# Design review of a minibinder against a Halobellus winged helix-turn-helix regulator

An arginine on a target helix stood at the centre of the site, met by acidic side chains from an 86-residue minibinder. The target was a winged helix-turn-helix transcriptional regulator from Halobellus. All structures, and all judgments of whether binding rose, fell or held, were computed rather than measured.

Target sequence: MNILLGNRTHVIERIENEVEMLERHLRVLRLVIRNEPIGIVQLADELSIPDHKVRYSLRVLEEEGLIEPTDRGATTTDDLRTYLNGANDRIDGLRERVGALAIGGGSGDRDNAATADTRASEP

Starting binder: MRRKRRISKEGREEFKKLLLSIISKYGTEEEKRNIKSIVKEGFKAEDLNLFLDYIERYIDELSEEQVKRYYELFKKYFPEYLKEWR

Structure prediction before any mutation:
């Protein structure tokens, strides 16, 4: 039942939404890296998303110092490589942390699902 | 550093009206209860950045009509925004 409309979004769903947003920002960044200088119309066309969403991503990327505007569109900055190396390490860490999560029912967990079940019943 | 995005007092009132419509429709229950305070904070500075921060929380939820209004307001009150990435 959806009586919970407008109240708490499930914590996993909130994370999924943030990941979707990050994915879009990074897709925009990759296109700028490959095609700089590139304008918002071409970015939106290549990504098949509306201009206003691309404009938001460009604003985020500019505030992070990764791109800057020119008369011909977006270009990357001198700080890009350093920033991406840190970001990629953090994303890899998140991938490992998320991949280790299990709520239950997984086969091939650390020991045995039956053993973990017995242990989990003790607070 | 964030770029300043200054706009006239008349423009700020029209952007405020758009923000109200967005939070009324999509905001959390807390945001809906606090809408007047949120809008007032967004216009304490002469800069649109705080307004953009609030609107862009809902960038994926905007209706086509809200998107059209968004662009109409920038075209009228801060057209340089529409040129920033051309």
């Amino acid at each position: 039942m959806n009586i919970l409309l407008g109240n708490r979004t499930h914590v996993i769903e909130r994370i999924e939404n943030e990941v979707e947003m990050l994915e879009r920002h990074l897709r925009v960044l990759r296109l700028v890296i490959r095609n700089e200088p590139i304008g918002i119309v071409q970015l939106a066309d290549e990504l098949s998303i509306p201009d206003h969403k691309v404009r938001y991503s460009l604003r985020v990327l500019e505030e992070e110092g990764l791109i800057e505007p020119t008369d011909r569109g977006a270009t990357t900055t001198d700080d890009l490589r350093t920033y991406l190396n840190g970001a990629n390490d953090r994303i890899d860490g998140l991938r490992e942390r998320v991949g280790a999560l299990a709520i239950g029912g997984g086969s091939g967990d650390r020991d045995n699902a039956a053993t973990a079940d017995t242990r989990a019943s003790e607070p | 550093m964030r770029r300043k995005r200054r706009i006239s007092k008349e423009g700020r009132e029209e952007f405020k009206k758009l923000l109200l419509s967005i939070i009324s429709k999509y905001g959390t229950e807390e945001e809906k209860r606090n809408i007047k305070s949120i809008v007032k904070e967004g216009f304490k500075a002469e800069d649109l950045n705080l307004f953009l921060d609030y609107i862009e929380r809902y960038i994926d939820e905007l209706s086509e009509e809200q998107v059209k209004r968004y662009y109409e307001l920038f075209k009228k009150y801060f057209p340089e925004y529409l040129k920033e990435w051309r």

That arginine, the target's Arg59, formed salt bridges with Asp53 and Glu56 on the binder's third helix. Nearby, binder Ile59 rested against target His52, Lys53 and Tyr56, while binder Trp85 lay among target residues that included Leu58, Ile67 and Pro69. Each step edited the parent sequence, meaning the best binder up to that point, and was compared with it.

Step 1. Leu52→Glu/Val67→Gln/Trp85→Phe lowered this binder's predicted affinity. In a shifted pose, Glu52 gained a salt bridge to target Arg59 and Phe85 kept most of the tryptophan's contacts. However, Gln67 lost the valine's packing against target His52, and binder Arg2 parted from target Glu63. The new charge pair apparently did not repay the losses.

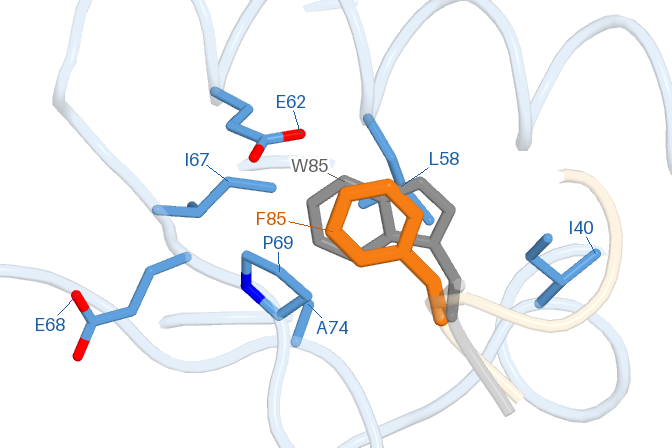
Trp85→Phe near target Ile40, Leu58, Ile67 and Pro69, with the old side chain gray, the new one orange and target residues blue. Dashes in these pictures mark polar contacts in a single prediction; the text counts only contacts that most of the models share.

Step 2. The Glu29→Gln/Asp53→Asn/Glu56→Ser variant's affinity was estimated to be far below the parent sequence's. No reliable pose emerged. Glu29 had made no steady contact, but the other acids had both paired with target Arg59, so neutralizing them was the likeliest cause.

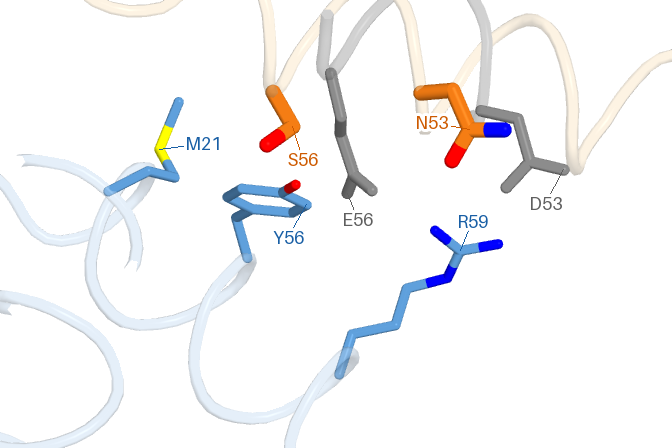
Glu56→Ser and Asp53→Asn, with target Met21, Tyr56 and Arg59.

Step 3. Introducing Tyr71→Lys/Phe78→Leu/Trp85→Glu sharply lowered predicted affinity, and the binder could not be placed with confidence. Tyr71 had packed against target His52 and hydrogen-bonded to its backbone, while Phe78 had no steady partner. Glutamate probably suited Trp85's largely nonpolar surroundings poorly, though that edit was not isolated.

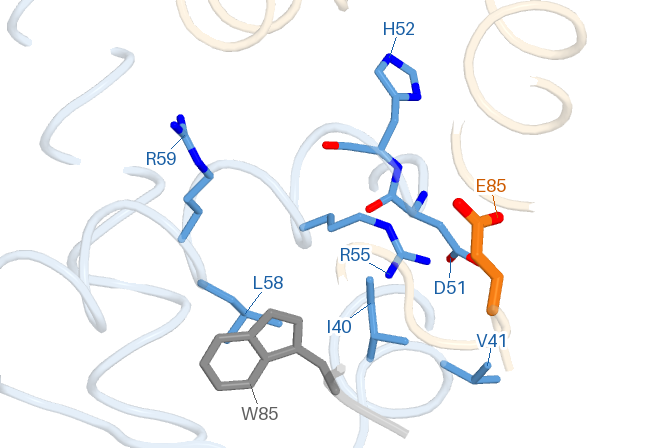
Trp85→Glu, with target Ile40, Val41, Arg55 and Leu58.

Step 4. Arg2→Lys/Thr28→Val/Ile59→Val greatly weakened modelled binding and left the pose uncertain. Arg2 had paired with target Glu63, and Thr28 had no steady contact. Valine, one carbon smaller than isoleucine, may have underfilled the space beside target His52, Lys53 and Tyr56, but any of the edits could have contributed.

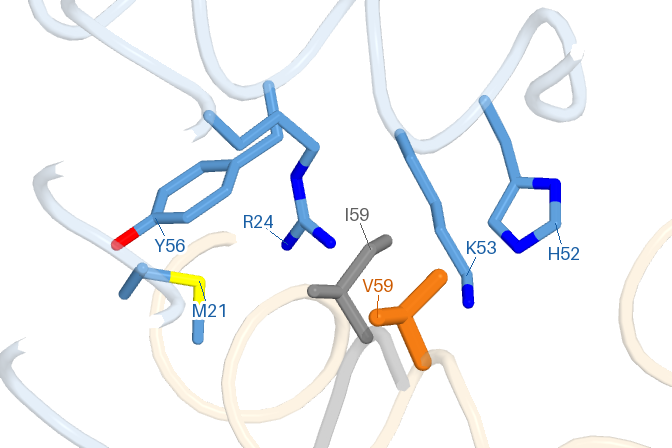
Ile59→Val, with target His52, Lys53 and Tyr56.

Step 5. The Arg3→Lys variant's affinity was estimated to be lower than the parent sequence's. Lysine did not keep the salt bridge to target Glu62, and neighbouring Arg2 lost its bridge to target Glu63. Since charge was unchanged, arginine's reach and broad guanidinium group seemed to matter.

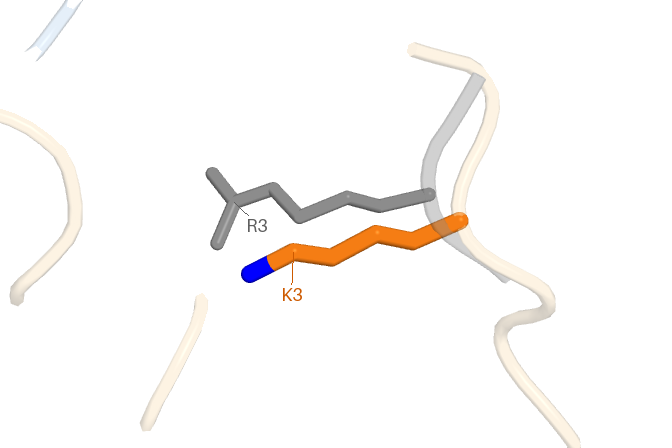
Arg3→Lys, with no target residue near enough to draw.

Step 6. Introducing Arg3→Met/Asp53→Ser/Asp60→Leu cut predicted affinity severely, with no dependable pose. The original side chains had all formed salt bridges: Arg3 with target Glu62, Asp53 with target Arg59, and Asp60 with target Arg24 and Lys53. Uncharged replacements presumably left those target charges without partners.

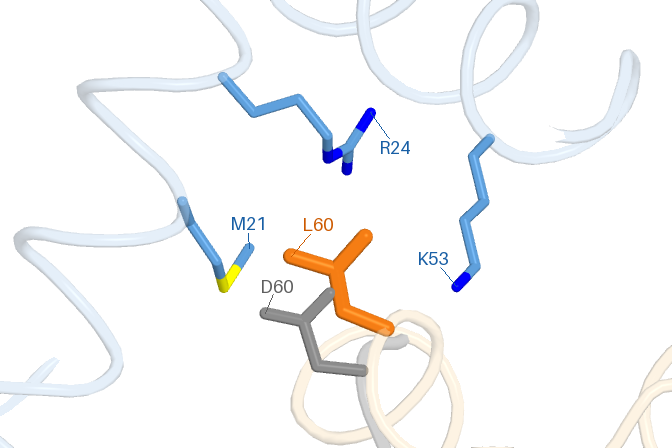
Asp60→Leu, with target Met21, Arg24 and Lys53.

Step 7. Thr28→Val/Glu56→Phe/Tyr81→His made computed binding much weaker, and the new contacts could not be established. Phenylalanine could not reproduce Glu56's salt bridge to target Arg59, and histidine may have packed less well than Tyr81 against target Arg55. The effect of editing the noncontacting Thr28 could not be separated out.

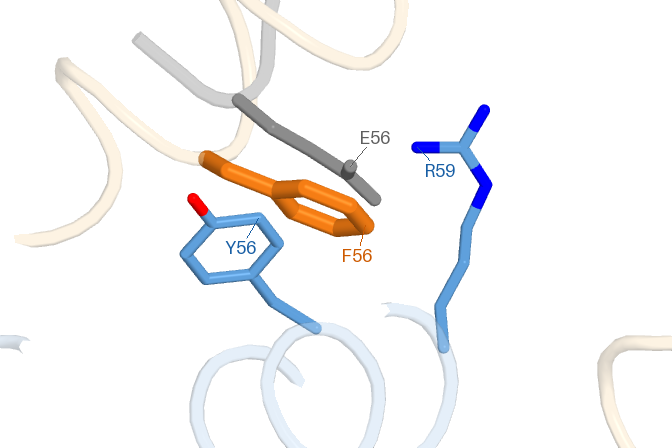
Glu56→Phe, with target Tyr56 and Arg59.

Step 8. The Glu56→Lys/Tyr71→Pro/Glu84→His variant's estimated affinity fell far short of the parent sequence's, and its pose was unresolved. Lysine would be expected to repel target Arg59. Proline removed the ring that met target His52 and may have distorted the binder's fourth helix. Glu84 had only grazed target Pro69.

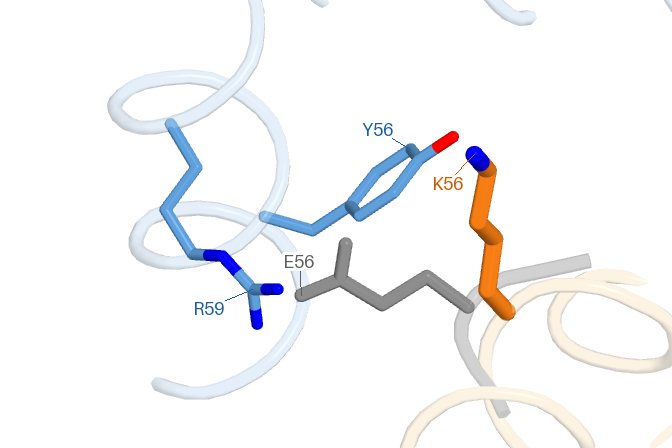
Glu56→Lys, with target Tyr56 and Arg59.

Step 9. Introducing Tyr71→Arg alone lowered predicted affinity steeply and gave no trustworthy pose. The tyrosine's packing and hydrogen bond at target His52 were plausibly hard to replace with a flexible positive side chain, especially near target Arg55. The lysine in step 3 fitted the same reading.

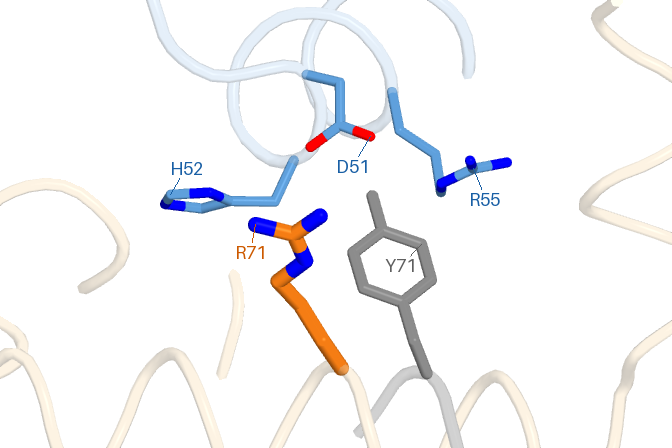
Tyr71→Arg, with target Asp51, His52 and Arg55.

Step 10. Phe74→Leu raised this binder's predicted affinity. Neither side chain, on the fourth helix, touched the target steadily. Elsewhere, binder Trp85 gained packing against target Ile40, although binder Glu84 approached the like-charged target Glu62. The benefit was probably indirect, perhaps from repacking within the binder. Leu74 was carried forward in the parent sequence.

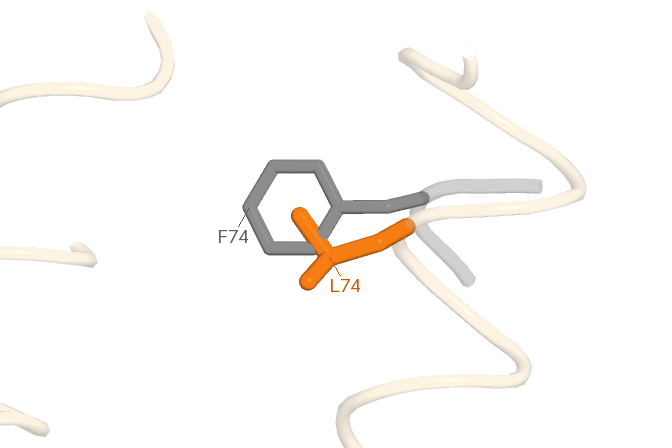
Phe74→Leu, with no target residue near enough to draw.

Step 11. The Asp53→Thr variant's affinity was estimated to be far lower than the new parent sequence's, with no reliable placement. This single edit removed a salt bridge to target Arg59, supporting the suspicion from steps 2 and 6 that the acid mattered. Threonine's poor fit in helices may have added to the cost.

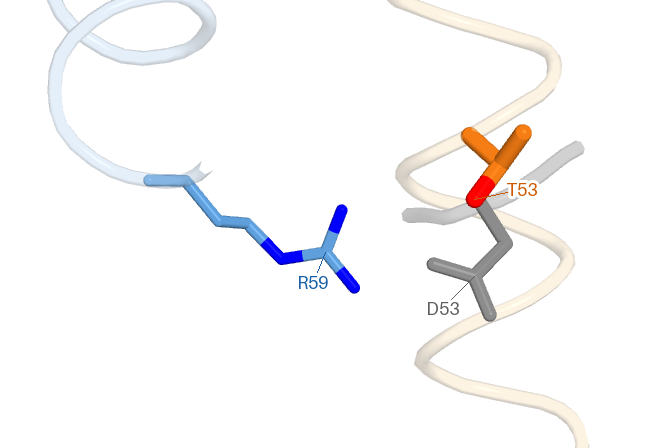
Asp53→Thr, with target Arg59.

Step 12. Introducing Arg5→Gln greatly reduced predicted affinity and left the binding mode unclear. In the parent sequence, this loop arginine had paired with target Glu62 while lying near the like-charged target Arg59. Glutamine removed both the attraction and the repulsion, so the contacts alone did not explain so large a drop.

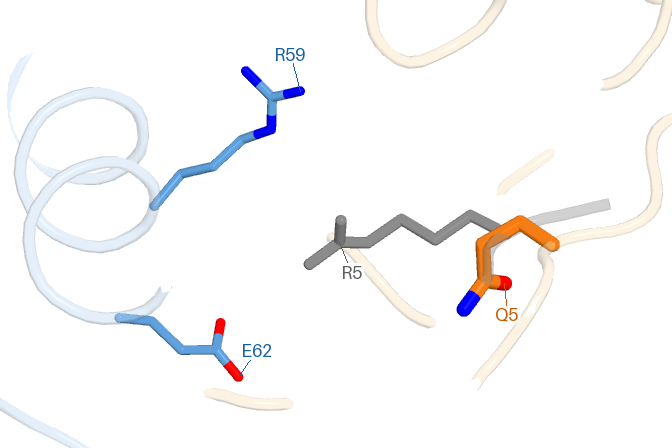
Arg5→Gln, with target Arg59 and Glu62.

Step 13. Arg2→Lys/Ile59→Phe/Leu82→Tyr weakened modelled binding drastically, and no convincing pose was found. Phenylalanine may have been too bulky beside target His52, Lys53 and Tyr56. Disturbing Arg2's bridge to target Glu63, or Leu82's backbone hydrogen bond to target Arg55, could also have been responsible.

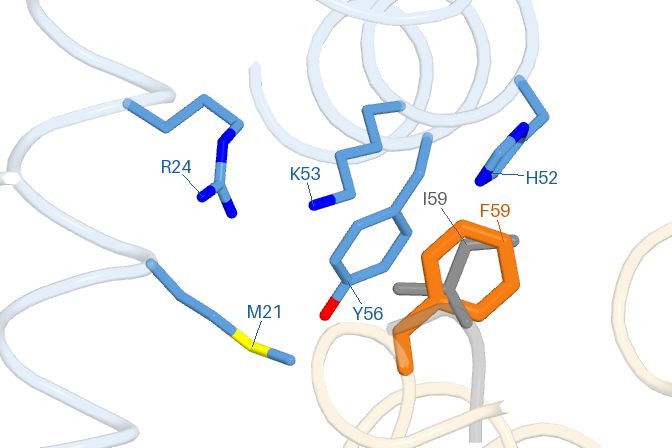
Ile59→Phe, with target His52, Lys53 and Tyr56.

Step 14. The Glu56→Lys/Arg57→Asn/Val67→Ile variant's affinity was estimated to be much lower than the parent sequence's, and its pose was uncertain. Arg57 had no steady contact, and Val67 had leaned on target His52. As in step 8, reversing the charge opposite target Arg59 was a likely cause, though never tested alone.

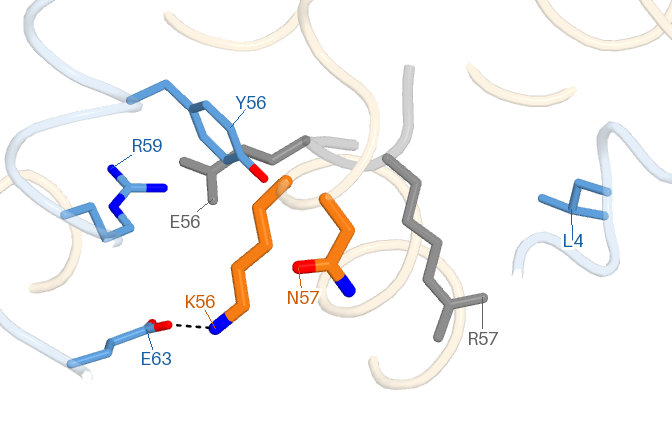
Glu56→Lys and Arg57→Asn, with target Tyr56, Arg59 and Glu63.

Step 15. Introducing Ile59→Leu lowered predicted affinity by a wide margin, without a dependable pose. Leucine matches isoleucine in size and differs in where it branches. The surface formed by target His52, Lys53 and Tyr56, or the binder loop itself, therefore seemed sensitive to shape, consistent with the valine and phenylalanine variants.

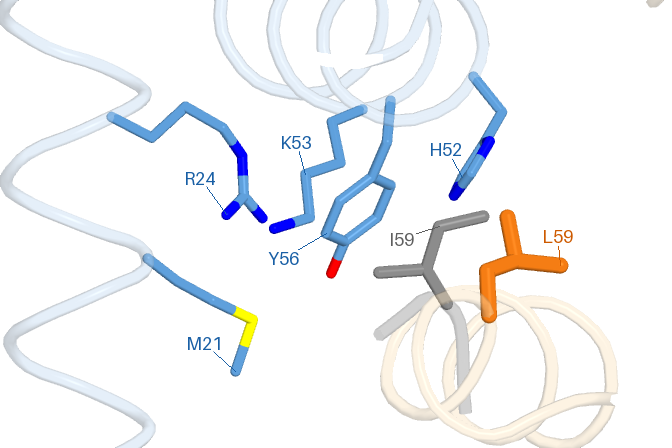
Ile59→Leu, with target His52, Lys53 and Tyr56.

Step 16. Arg5→Tyr/Leu48→Ile/Tyr70→Glu raised this binder's predicted affinity. Where Tyr70 had no steady contact, Glu70 formed a salt bridge with target Arg55 and both hydrogen-bonded to and packed against target Tyr56. The pose shifted, bringing binder Leu52 and Ile55 onto that tyrosine. Binder Tyr71 left target His52, and binder Tyr81 lost its backbone hydrogen bond to target Arg55. Neither Tyr5 nor Ile48 touched the target steadily, so Arg5's salt bridge was dispensable here despite step 12. Glu70 offered the most visible explanation but was not isolated. All three edits joined the parent sequence.

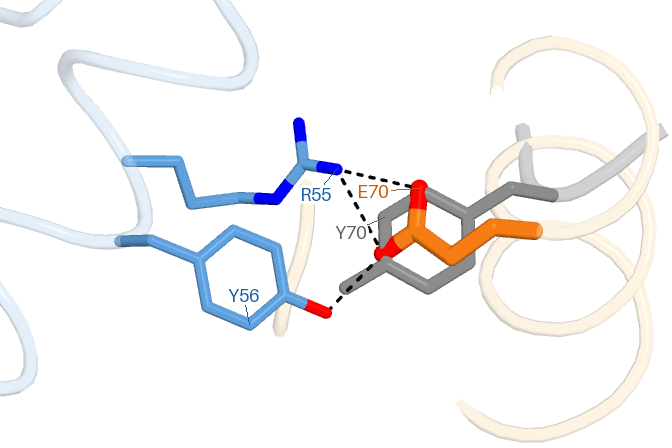
Tyr70→Glu, with target Arg55 and Tyr56.

Step 17. The Leu19→Ala/Lys68→Glu/Phe78→Leu variant's affinity was estimated to be close to the parent sequence's. None of these positions contacted the target steadily, before or after. Binder Arg3 gained packing against target Glu62 and Pro69, as did binder Tyr81 against target Tyr56, while binder Leu82 lost its packing with target Arg55. These changes may have offset one another, and the edits were not kept.

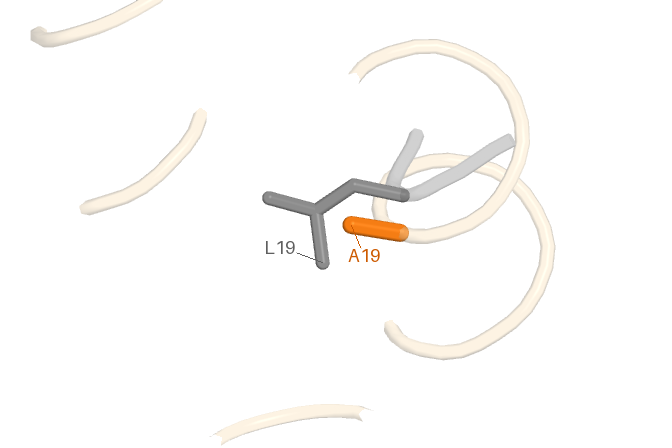
Leu19→Ala, with no target residue near enough to draw.

Step 18. Introducing Arg6→Lys/Leu19→Ala/Phe78→Leu sharply lowered predicted affinity. Again no edited position had a steady contact. Binder Tyr81 gained packing against target Tyr56 and Arg59, but binder Glu70 lost its bridge to target Arg55, and binder Trp85 its backbone hydrogen bond to target Ile40. Comparison with step 17 pointed to an indirect effect of adding Arg6→Lys or omitting Lys68→Glu.

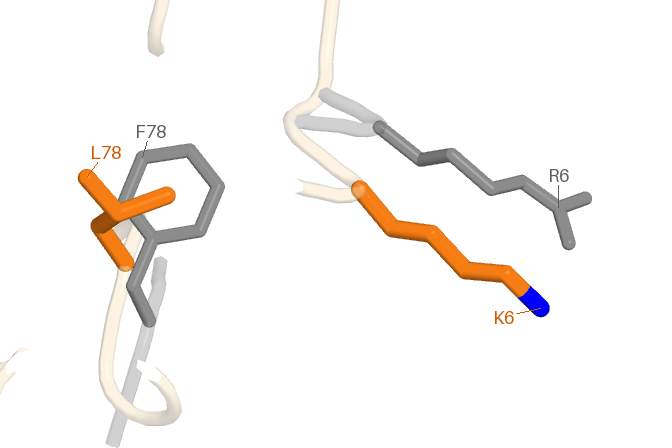
Arg6→Lys and Phe78→Leu, with no target residue near enough to draw.

The best design came from step 16 and carried Arg5→Tyr/Leu48→Ile/Tyr70→Glu/Phe74→Leu relative to the start. It was predicted to bind far better than the starting binder, with a confidently modelled interface.

Final binder: MRRKYRISKEGREEFKKLLLSIISKYGTEEEKRNIKSIVKEGFKAEDINLFLDYIERYIDELSEEQVKREYELLKKYFPEYLKEWR

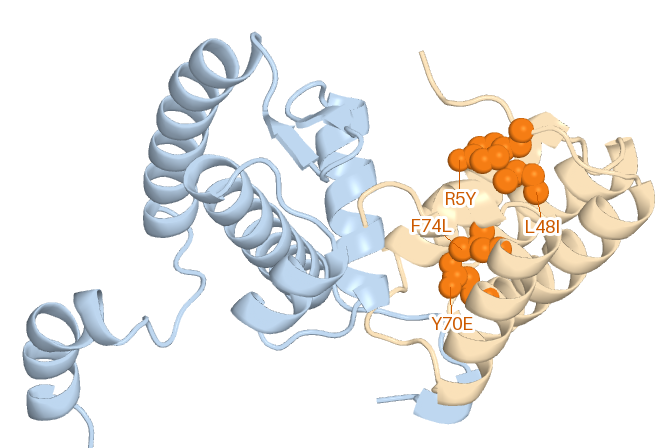
The final complex, with the target pale blue, the binder pale orange and side chains that differ from the start as orange spheres.

Overall, the predictions favored acidic side chains facing the target's basic surface: binder Asp53 and Glu56 against target Arg59, binder Asp60 against target Arg24 and Lys53, and binder Glu70 against target Arg55. Of these, only Asp53 was tested alone. The target's acidic Glu62 and Glu63 were met by arginines at binder positions 3 and 2, and lysine was a poorer substitute at position 3.

For packing, the models favored isoleucine at binder position 59, with binder Leu52 and Ile55 helping to surround target Tyr56, binder Val67 against target His52, and binder Leu82 against target Arg55. At binder position 85, tryptophan covered the patch around target Leu58, Ile67, Pro69 and Ala74 while its backbone bonded to target Ile40. Its replacements fared worse, though always alongside other edits. Away from the contact surface, leucine was preferred to phenylalanine at binder position 74.

The predictions argued against neutralizing or reversing the binder's salt-bridging acids, placing a positive charge at its position 71, reshaping its Ile59, and assuming that an edit was harmless because it was conservative or made no contact.